# Tuning a minibinder against a Planctomycetia Secretin/TonB domain protein

Target sequence: MRTVPFAGLFGALLALAAAHHAPARAQAPKDAPKLVVKDTPAAEFTRTKALKVKVTAEFTEVKLGEILKEFAHLAEEKTDEPLMLAYGEGFPFAKKVTFKATNVTLEAALDALLKKAGGTLGYVVVSKDGDKYDGWVRLTATGERGVETPPPGAAEEAEAAARLGLAKKLIDAKKPASAKPVLEIVARTYPGTRAGAEAKALLEKLVKEMEKE

Starting binder sequence: DEYQRLLNRFEKAYEDYKKAKAKSKKSKKAKAKFKDARRELLNAFYDFQLFVLEQGNSIEYKEKLDELQTEAFSN

Backbone model:
């Protein structure tokens, strides 16, 4: 018997999304159902608990790496679980920064800190079952923000490609308004696939063309 | 040297962490000692990680960092 663990995860992710979407209730009639790729339990904890703790801290000319260490400490105090950090190539951990955060989420404080420290800085949460960095925050010098997932499998690529093909046919048929929601679904549902990345790029182009008209 | 100092700090912290974890459910004091040992282990690891980055991520140091991460934090 193959009981589908994905059904339980979809339910859990939808519940978490509802907790964070009080303003989004006013927006939602055209949104396709958000089928989110399953986070690992460690990545889910990092994204929904550790990064959501409220922090208050002030730093004057402190090395970025030391500030980030203090952020990890503050998250651990609130969650009783370590927040693990990894540093990507070229991350300027020795750069001194002056920074203040007052009762904001750690996620918001981290975004503001990295923007102040450099325009190309970012982070991802690793969501890769079995990976030694699963659930870690990886600091990057390449401006990434989001979740680092395993490469998609052949079936997922094929699903994304088929849906992208439908959207392209609608565009070729001069029906961009019909193509838009299909591109949105592909980009949101299959973000790690080649087709998902292409759908995002086409969506951005399509929206610009529709706004000119 | 700095490498050996950091490695010794990590190894001591990891042994202390294992002992404190084994006792952590026996009392509030034992749980507090476990949290202190965990904090020191994390600090020792972070300091080693930063040292490796400062040395340009040499293959030898990166391999040691991966070994320590696997030993202390895998599973």
């Amino acid at each position: 018997m193959r009981t589908v663990p994905f059904a339980g995860l979809f339910g859990a992710l939808l519940a978490l999304a509802a907790a964070h979407h009080a303003p989004a209730r006013a927006q939602a009639p055209k949104d396709a159902p958000k089928l989110v790729v399953k986070d690992t339990p460690a990545a889910e904890f990092t994204r929904t608990k550790a990064l959501k703790v409220k922090v208050t801290a002030e730093f004057t000319e402190v090395k970025l790496g030391e500030i980030l260490k203090e952020f990890a400490h503050l998250a651990e105090e609130k969650t009783d679980e370590p927040l693990m950090l990894a540093y990507g190539e070229g991350f300027p951990f020795a750069k001194k920064v002056t920074f203040k955060a007052t009762n904001v989420t750690l996620e918001a404080a981290l975004d503001a800190l990295l923007k102040k420290a450099g325009g190309t800085l970012g982070y991802v949460v690793v969501s890769k079952d079995g990976d030694k960095y699963d659930g870690w925050v990886r600091l990057t010098a390449t401006g990434e923000r989001g979740v680092e997932t395993p490469p998609p499998g052949a079936a997922e690529e094929a699903e994304a490609a088929a849906r992208l093909g439908l959207a392209k046919k609608l565009i070729d048929a001069k029906k961009p308004a019909s193509a838009k929601p299909v591109l949105e679904i592909v980009a949101r549902t299959y973000p790690g696939t080649r087709a998902g990345a292409e759908a995002k790029a086409l969506l951005e182009k399509l929206v610009k063309e529709m706004e000119k008209e | 040297d700095e490498y050996q100092r950091l490695l010794n700090r990590f190894e001591k912290a990891y042994e202390d962490y294992k002992k404190a974890k084994a006792k952590s459910k026996k009392s509030k004091k034992a749980k507090a000692k476990f949290k202190d040992a965990r904090r020191e282990l994390l600090n020792a690891f972070y300091d080693f990680q930063l040292f490796v980055l400062e040395q340009g991520n040499s293959i030898e140091y990166k391999e040691k960092l991966d070994e320590l991460q696997t030993e202390a934090f895998s599973n």

The target was a Secretin/TonB short N-terminal domain-containing protein from Planctomycetia, possibly just one domain of it. Its site comprised a charged helix (Glu66 to Glu77), a loop carrying Asp80 and Pro82, and a hydrophobic stretch including Met84, Tyr87 and Phe93, with Lys132, Tyr133 and Trp136 alongside. The 75-residue binder met it mainly through helix 2, assisted by helix 3.

All structures and binding outcomes here came from a model, and none was measured. Each step was compared with the template, meaning the best design up to that point.

## Helix 2 along the target's charged helix

Step 1 changed binder Arg39, which lay against target His73, to Asp. The replacement was predicted to be deleterious. The model could not place the variant reliably, perhaps because the new carboxylate was repelled by target Glu76 and Glu77.

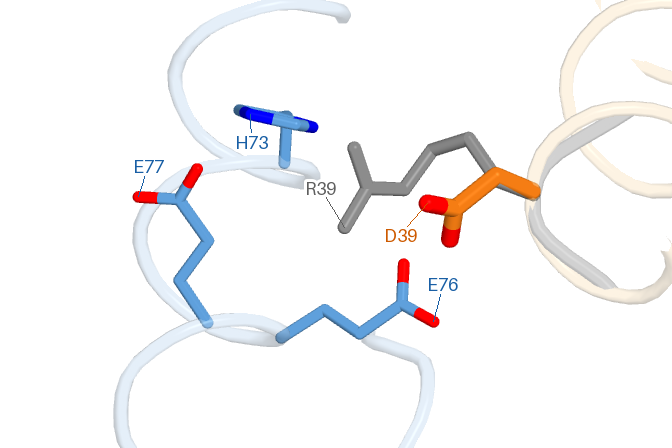
Arg39 to Asp, overlaid on the template's pose near His73, Glu76 and Glu77, with the old side chain gray, the new one orange and target residues blue. Each close-up shows one of several predicted models, with close polar atoms joined by dashes; the text goes by what most predictions agree on, which may be fewer bonds.

Step 2 changed Leu42 to Ile and Asn43 to Asp. Leu42 had rested on target Pro82 and Met84, while Asn43 only grazed target Lys69. By the model, this variant was more likely to bind, and it became the template. Ile42 kept the same partners, and Asp43 formed a hydrogen bond with target His73. Either that bond or the altered branching at 42 could have helped.

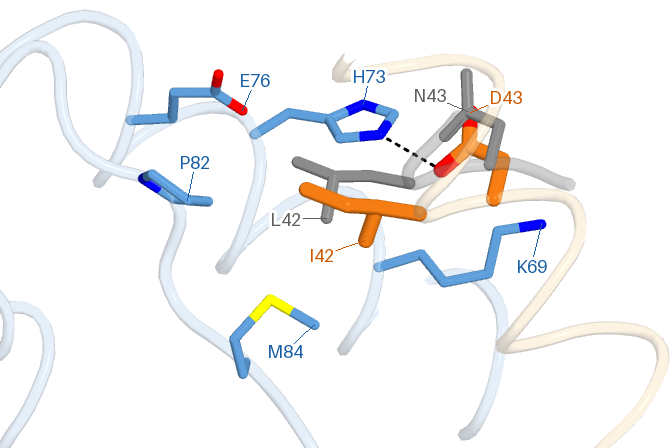
Leu42 to Ile and Asn43 to Asp, with target Lys69, His73, Pro82 and Met84.

Step 3 combined Arg38 to Gln with Tyr46 to Phe. Arg38 had a salt bridge to target Glu76, a hydrogen bond to the Asp80 backbone and contact with Pro82. Tyr46 touched target Lys69 and Leu85 and hydrogen-bonded to the Leu83 and Leu85 backbone. The pair was predicted to be neutral, so the template stayed. Gln38 retained only Pro82, while Phe46 lost the hydrogen bonds but added target Met84. The polar contacts were apparently dispensable, or the extra packing offset their loss.

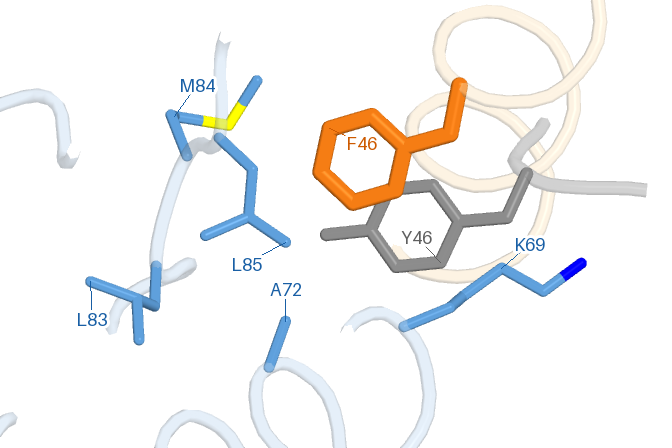
Tyr46 to Phe, with target Lys69, Leu83, Met84 and Leu85.

Step 4 changed Arg39 to Met and, on helix 3, Asp66 to Arg. Arg39 had been hydrogen-bonded to target His73, and Asp66 salt-bridged to target Lys132. The model rated the variant far less likely to bind. It found no dependable pose. Removing a positive charge near the target's glutamates and adding one near its lysine were both plausible causes.

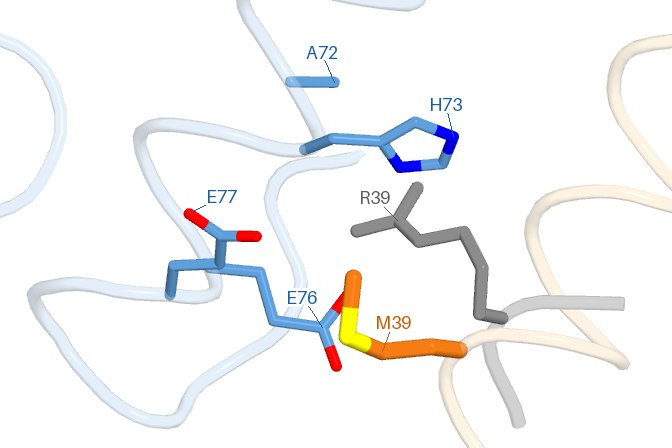
Arg39 to Met, with target His73, Glu76 and Glu77.

Step 5 changed only Arg38, the partner of target Glu76, Asp80 and Pro82, to Glu. This was predicted to be deleterious. Glu38 still touched Pro82 but put a negative charge beside Glu76. Since uncharged Gln had been tolerated in step 3, repulsion seemed a better explanation than the missing salt bridge.

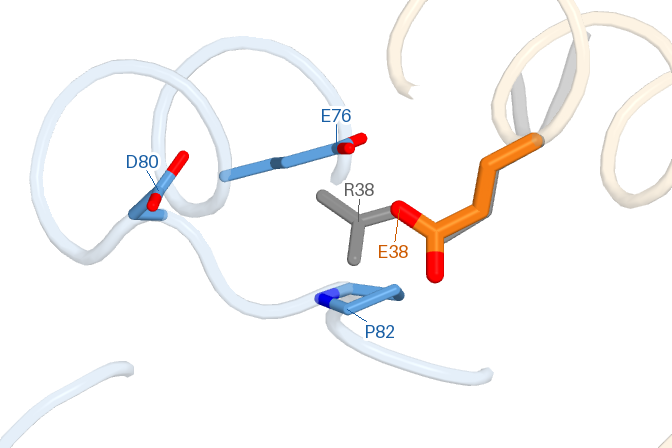
Arg38 to Glu, with target Glu76, Asp80 and Pro82.

## The middle of helix 2 and the target's strands

Step 6 changed Phe45 to Leu and Asp47 to Leu. Phe45 had leaned on target Trp136, and Asp47 formed a salt bridge with target Lys69, close to Glu66. The variant was less likely to bind, by the model. Neither leucine held a lasting contact with the target, so an aromatic contact and an ion pair had probably been given up for nothing.

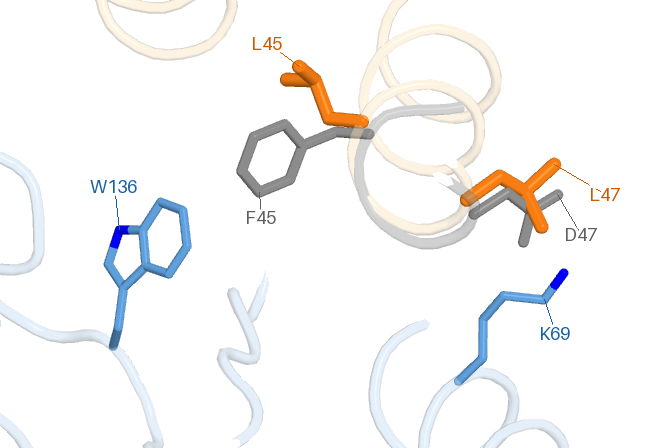
Phe45 to Leu and Asp47 to Leu, with target Lys69 and Trp136.

Step 7 changed Phe45 to Gln, Tyr46 to Phe and Gln69 to Asn. Phe45 and Tyr46 had the contacts described above, while binder Gln69 lay against target Lys132, Tyr133 and Trp136 and hydrogen-bonded to the Lys132 backbone. The predicted effect was neutral, and the template was kept. The binder shifted: Gln45 met target Met84, Phe46 stayed against Lys69 and Leu85, and Asn69 hydrogen-bonded to Tyr133. Phe45 thus seemed replaceable, at least in this pose.

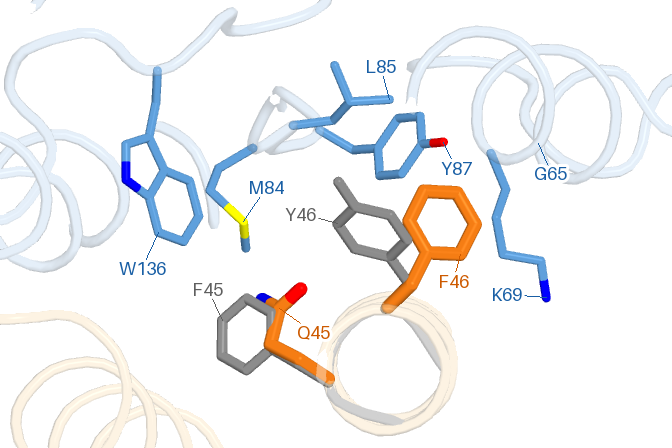
Tyr46 to Phe and Phe45 to Gln, with the old binder overlaid on the new pose near target Lys69, Met84, Leu85 and Trp136.

Step 8 changed Ile42, which sat against target Pro82 and Met84, to Val. This single replacement was predicted to be strongly beneficial and gave the new template. Val42 kept both partners, Arg38 regained a salt bridge to target Asp80, and Tyr46 moved its backbone hydrogen bonding to target Gly65. One less carbon may have let the helix settle more comfortably, though the contacts did not fully explain so large a gain.

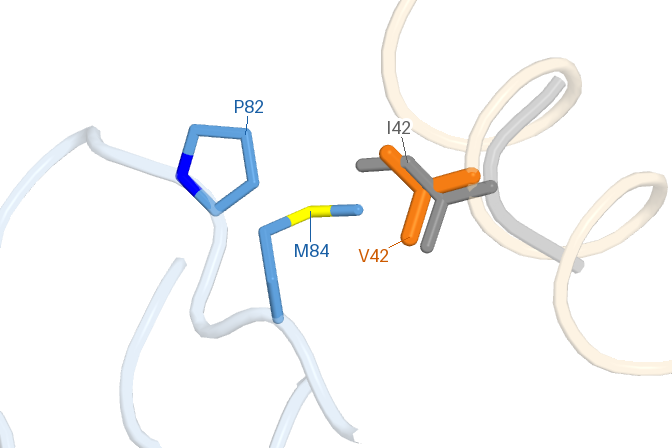
Ile42 to Val, with target Pro82 and Met84.

## Helices 2 and 3 at the target's aromatic residues

Step 9 paired Leu50 to Ala with Gln69 to Glu. Leu50 had covered target Tyr87 and Phe93, and Gln69 spanned target Lys132, Tyr133 and Trp136. Together they were predicted to be deleterious. Ala50 reached only Phe93. Glu69 gained a salt bridge to Lys132 and a hydrogen bond to Tyr133, but lost Trp136 and the Lys132 backbone bond. Reduced packing at either position could have been responsible.

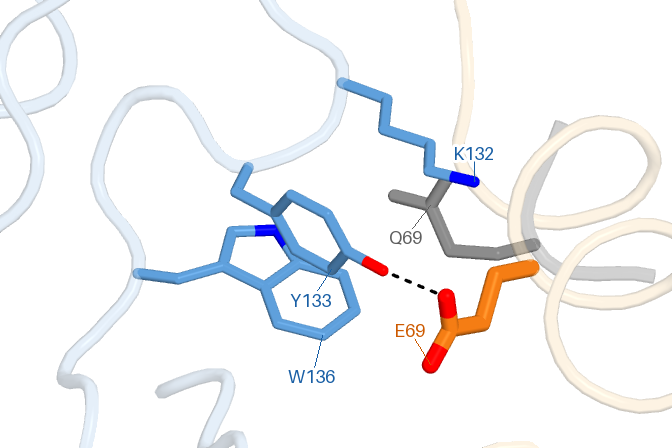
Gln69 to Glu, with target Lys132, Tyr133 and Trp136.

Step 10 again moved Gln69, with the same partners, to Glu, now alongside Ser74 to Gly. Ser74, in the binder's tail, had only brushed target Lys132. The model judged this variant less likely to bind. Gly74 remained peripheral, and Glu69 behaved as before. Although never tested alone, Glu69 became the shared suspect: unlike an amide, its carboxylate cannot donate a hydrogen bond to a backbone carbonyl.

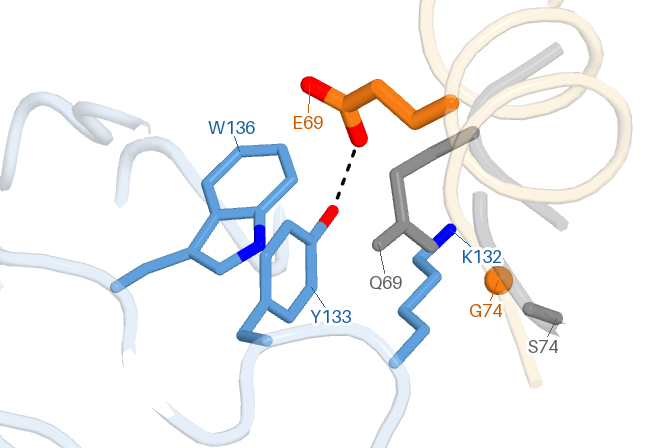
Gln69 to Glu and Ser74 to Gly, with target Lys132, Tyr133 and Trp136.

Step 11 changed Lys25 to Asn, Tyr46 to Leu and Leu50 to Ala. Lys25, on helix 1, had no persistent target contact. Tyr46 touched target Gly65, Lys69, Leu85 and Tyr87, hydrogen-bonding to Gly65 and Tyr87, while Leu50 covered Tyr87 and Phe93. The combination was predicted to be beneficial and was carried forward. Asn25 stayed out of the interface, Leu46 kept all those neighbours but Gly65, without hydrogen bonds, and Ala50 now reached both rings. Smaller side chains at 46 and 50 may have fitted better together, but no replacement could be credited individually.

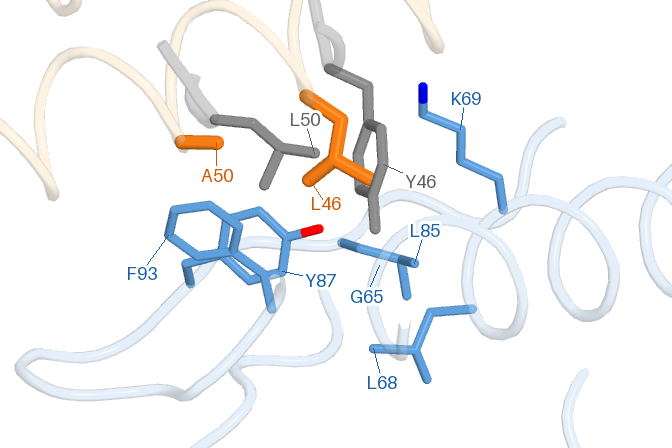
Tyr46 to Leu and Leu50 to Ala, with target Gly65, Lys69, Leu85, Tyr87 and Phe93.

## Helix 2 and the binder's tail

Step 12 changed Arg39 to Asn and Ser74 to Met. Arg39 by now formed salt bridges with target Glu76 and Glu77 while touching His73, and Ser74 still skimmed target Lys132. Binding became less likely, by the model. Met74 settled against Lys132, but Asn39 kept only His73. As in steps 1 and 4, losing a long, positive side chain beside the acidic patch was a likely cost.

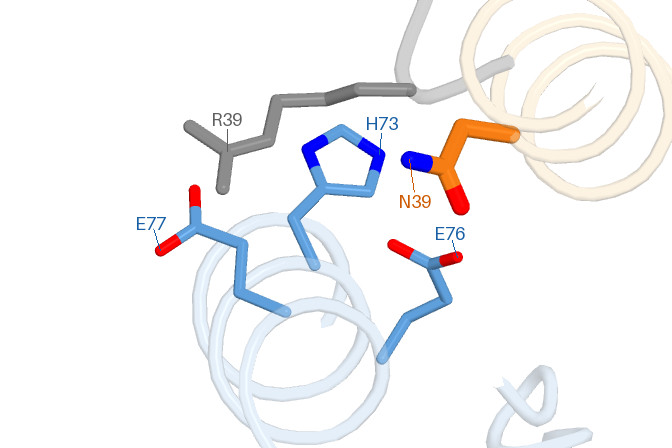
Arg39 to Asn, with target His73, Glu76 and Glu77.

Step 13 changed Gln49 to His, Ser74 to Thr and Asn75 to Gln. Gln49 had touched target Ala86 and hydrogen-bonded to the backbone of Leu85 and Tyr87. Ser74 was marginal, and Asn75 had no regular partner. The set was predicted to be deleterious. Thr74 met target Lys132 and Gln75 stayed free, while His49 kept the Tyr87 bond but lost the one to Leu85. A flexible amide, both donor and acceptor, probably suited that strand edge better.

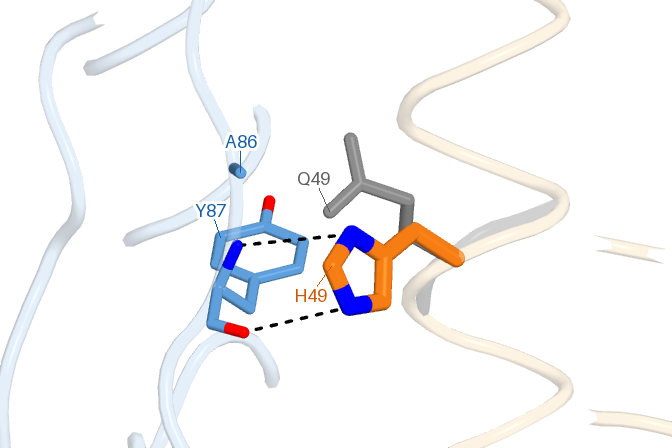
Gln49 to His, with the old binder overlaid on the new pose near target Ala86 and Tyr87.

Step 14 changed Lys35 to Arg and Arg38 to Lys. Both had formed salt bridges with target Asp80, and Arg38 also engaged Glu76 and Pro82. The model found the swap deleterious. Arg35 lay against Glu76, and Lys38 kept the other contacts of Arg38, but neither paired with the Asp80 carboxylate. With net charge unchanged, the placement of the charges appeared to matter.

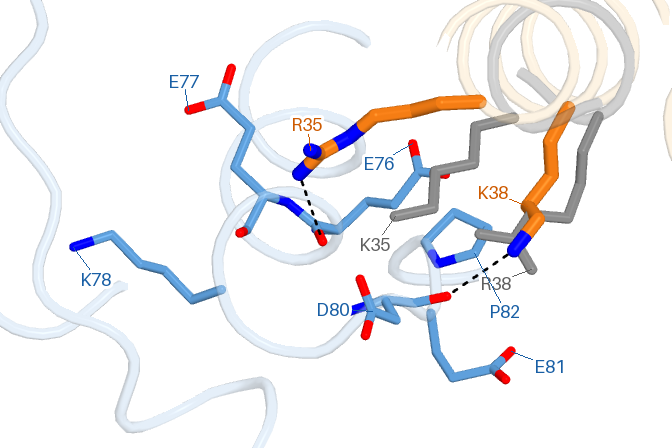
Lys35 to Arg and Arg38 to Lys, with target Glu76, Asp80 and Pro82.

Step 15 changed Val42, then touching target Met84, to Phe, and the unengaged Asn75 to Ser. The result was predicted to be less likely to bind. Ser75 found no partner. Phe42 reached target Ala72, Met84 and Leu85, but Arg39 lost its bridge to Glu76 and Gln49 its bond to Leu85. The bulky ring may have displaced its neighbours, consistent with the gain from shrinking this position in step 8.

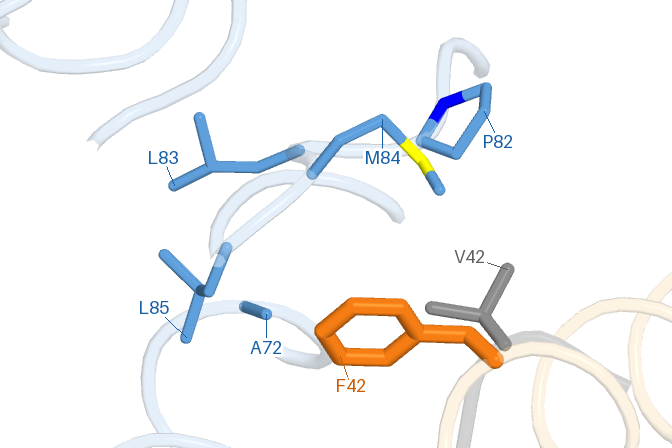
Val42 to Phe, with target Ala72, Pro82, Met84 and Leu85.

## What the target asked of a binder

The best design was the template from step 11, predicted to be far more likely to bind than the start. It carried Asn25, Val42, Asp43, Leu46 and Ala50.

Final binder sequence: DEYQRLLNRFEKAYEDYKKAKAKSNKSKKAKAKFKDARRELVDAFLDFQAFVLEQGNSIEYKEKLDELQTEAFSN

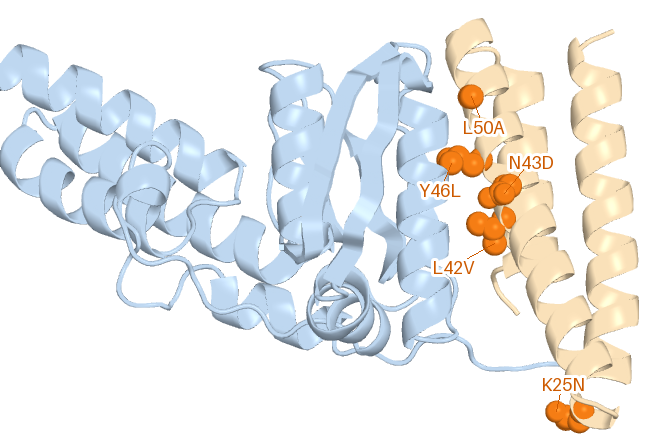
The final complex, with the target pale blue, the binder pale orange and side chains differing from the start as orange spheres.

The predictions favored compact hydrophobic side chains along helix 2: most clearly Val42 against target Met84, and also Leu46 with Ala50 over target Leu85, Tyr87 and Phe93. Around these they favored matched charges, with binder Lys35, Arg38 and Arg39 facing target Glu76, Glu77 and Asp80, and binder Asp43, Asp47 and Asp66 facing target His73, Lys69 and Lys132, respectively. Binder Gln49 and Gln69 supplied amides for backbone hydrogen bonds, while Phe45 and Phe73 lay against target Trp136.

The clearest thing to avoid, by the model, was an acidic residue at binder position 38 or 39. On the weaker evidence of combined replacements, the predictions also disfavored an uncharged residue at 39, a bulky ring at 42, His at 49 and Glu at 69.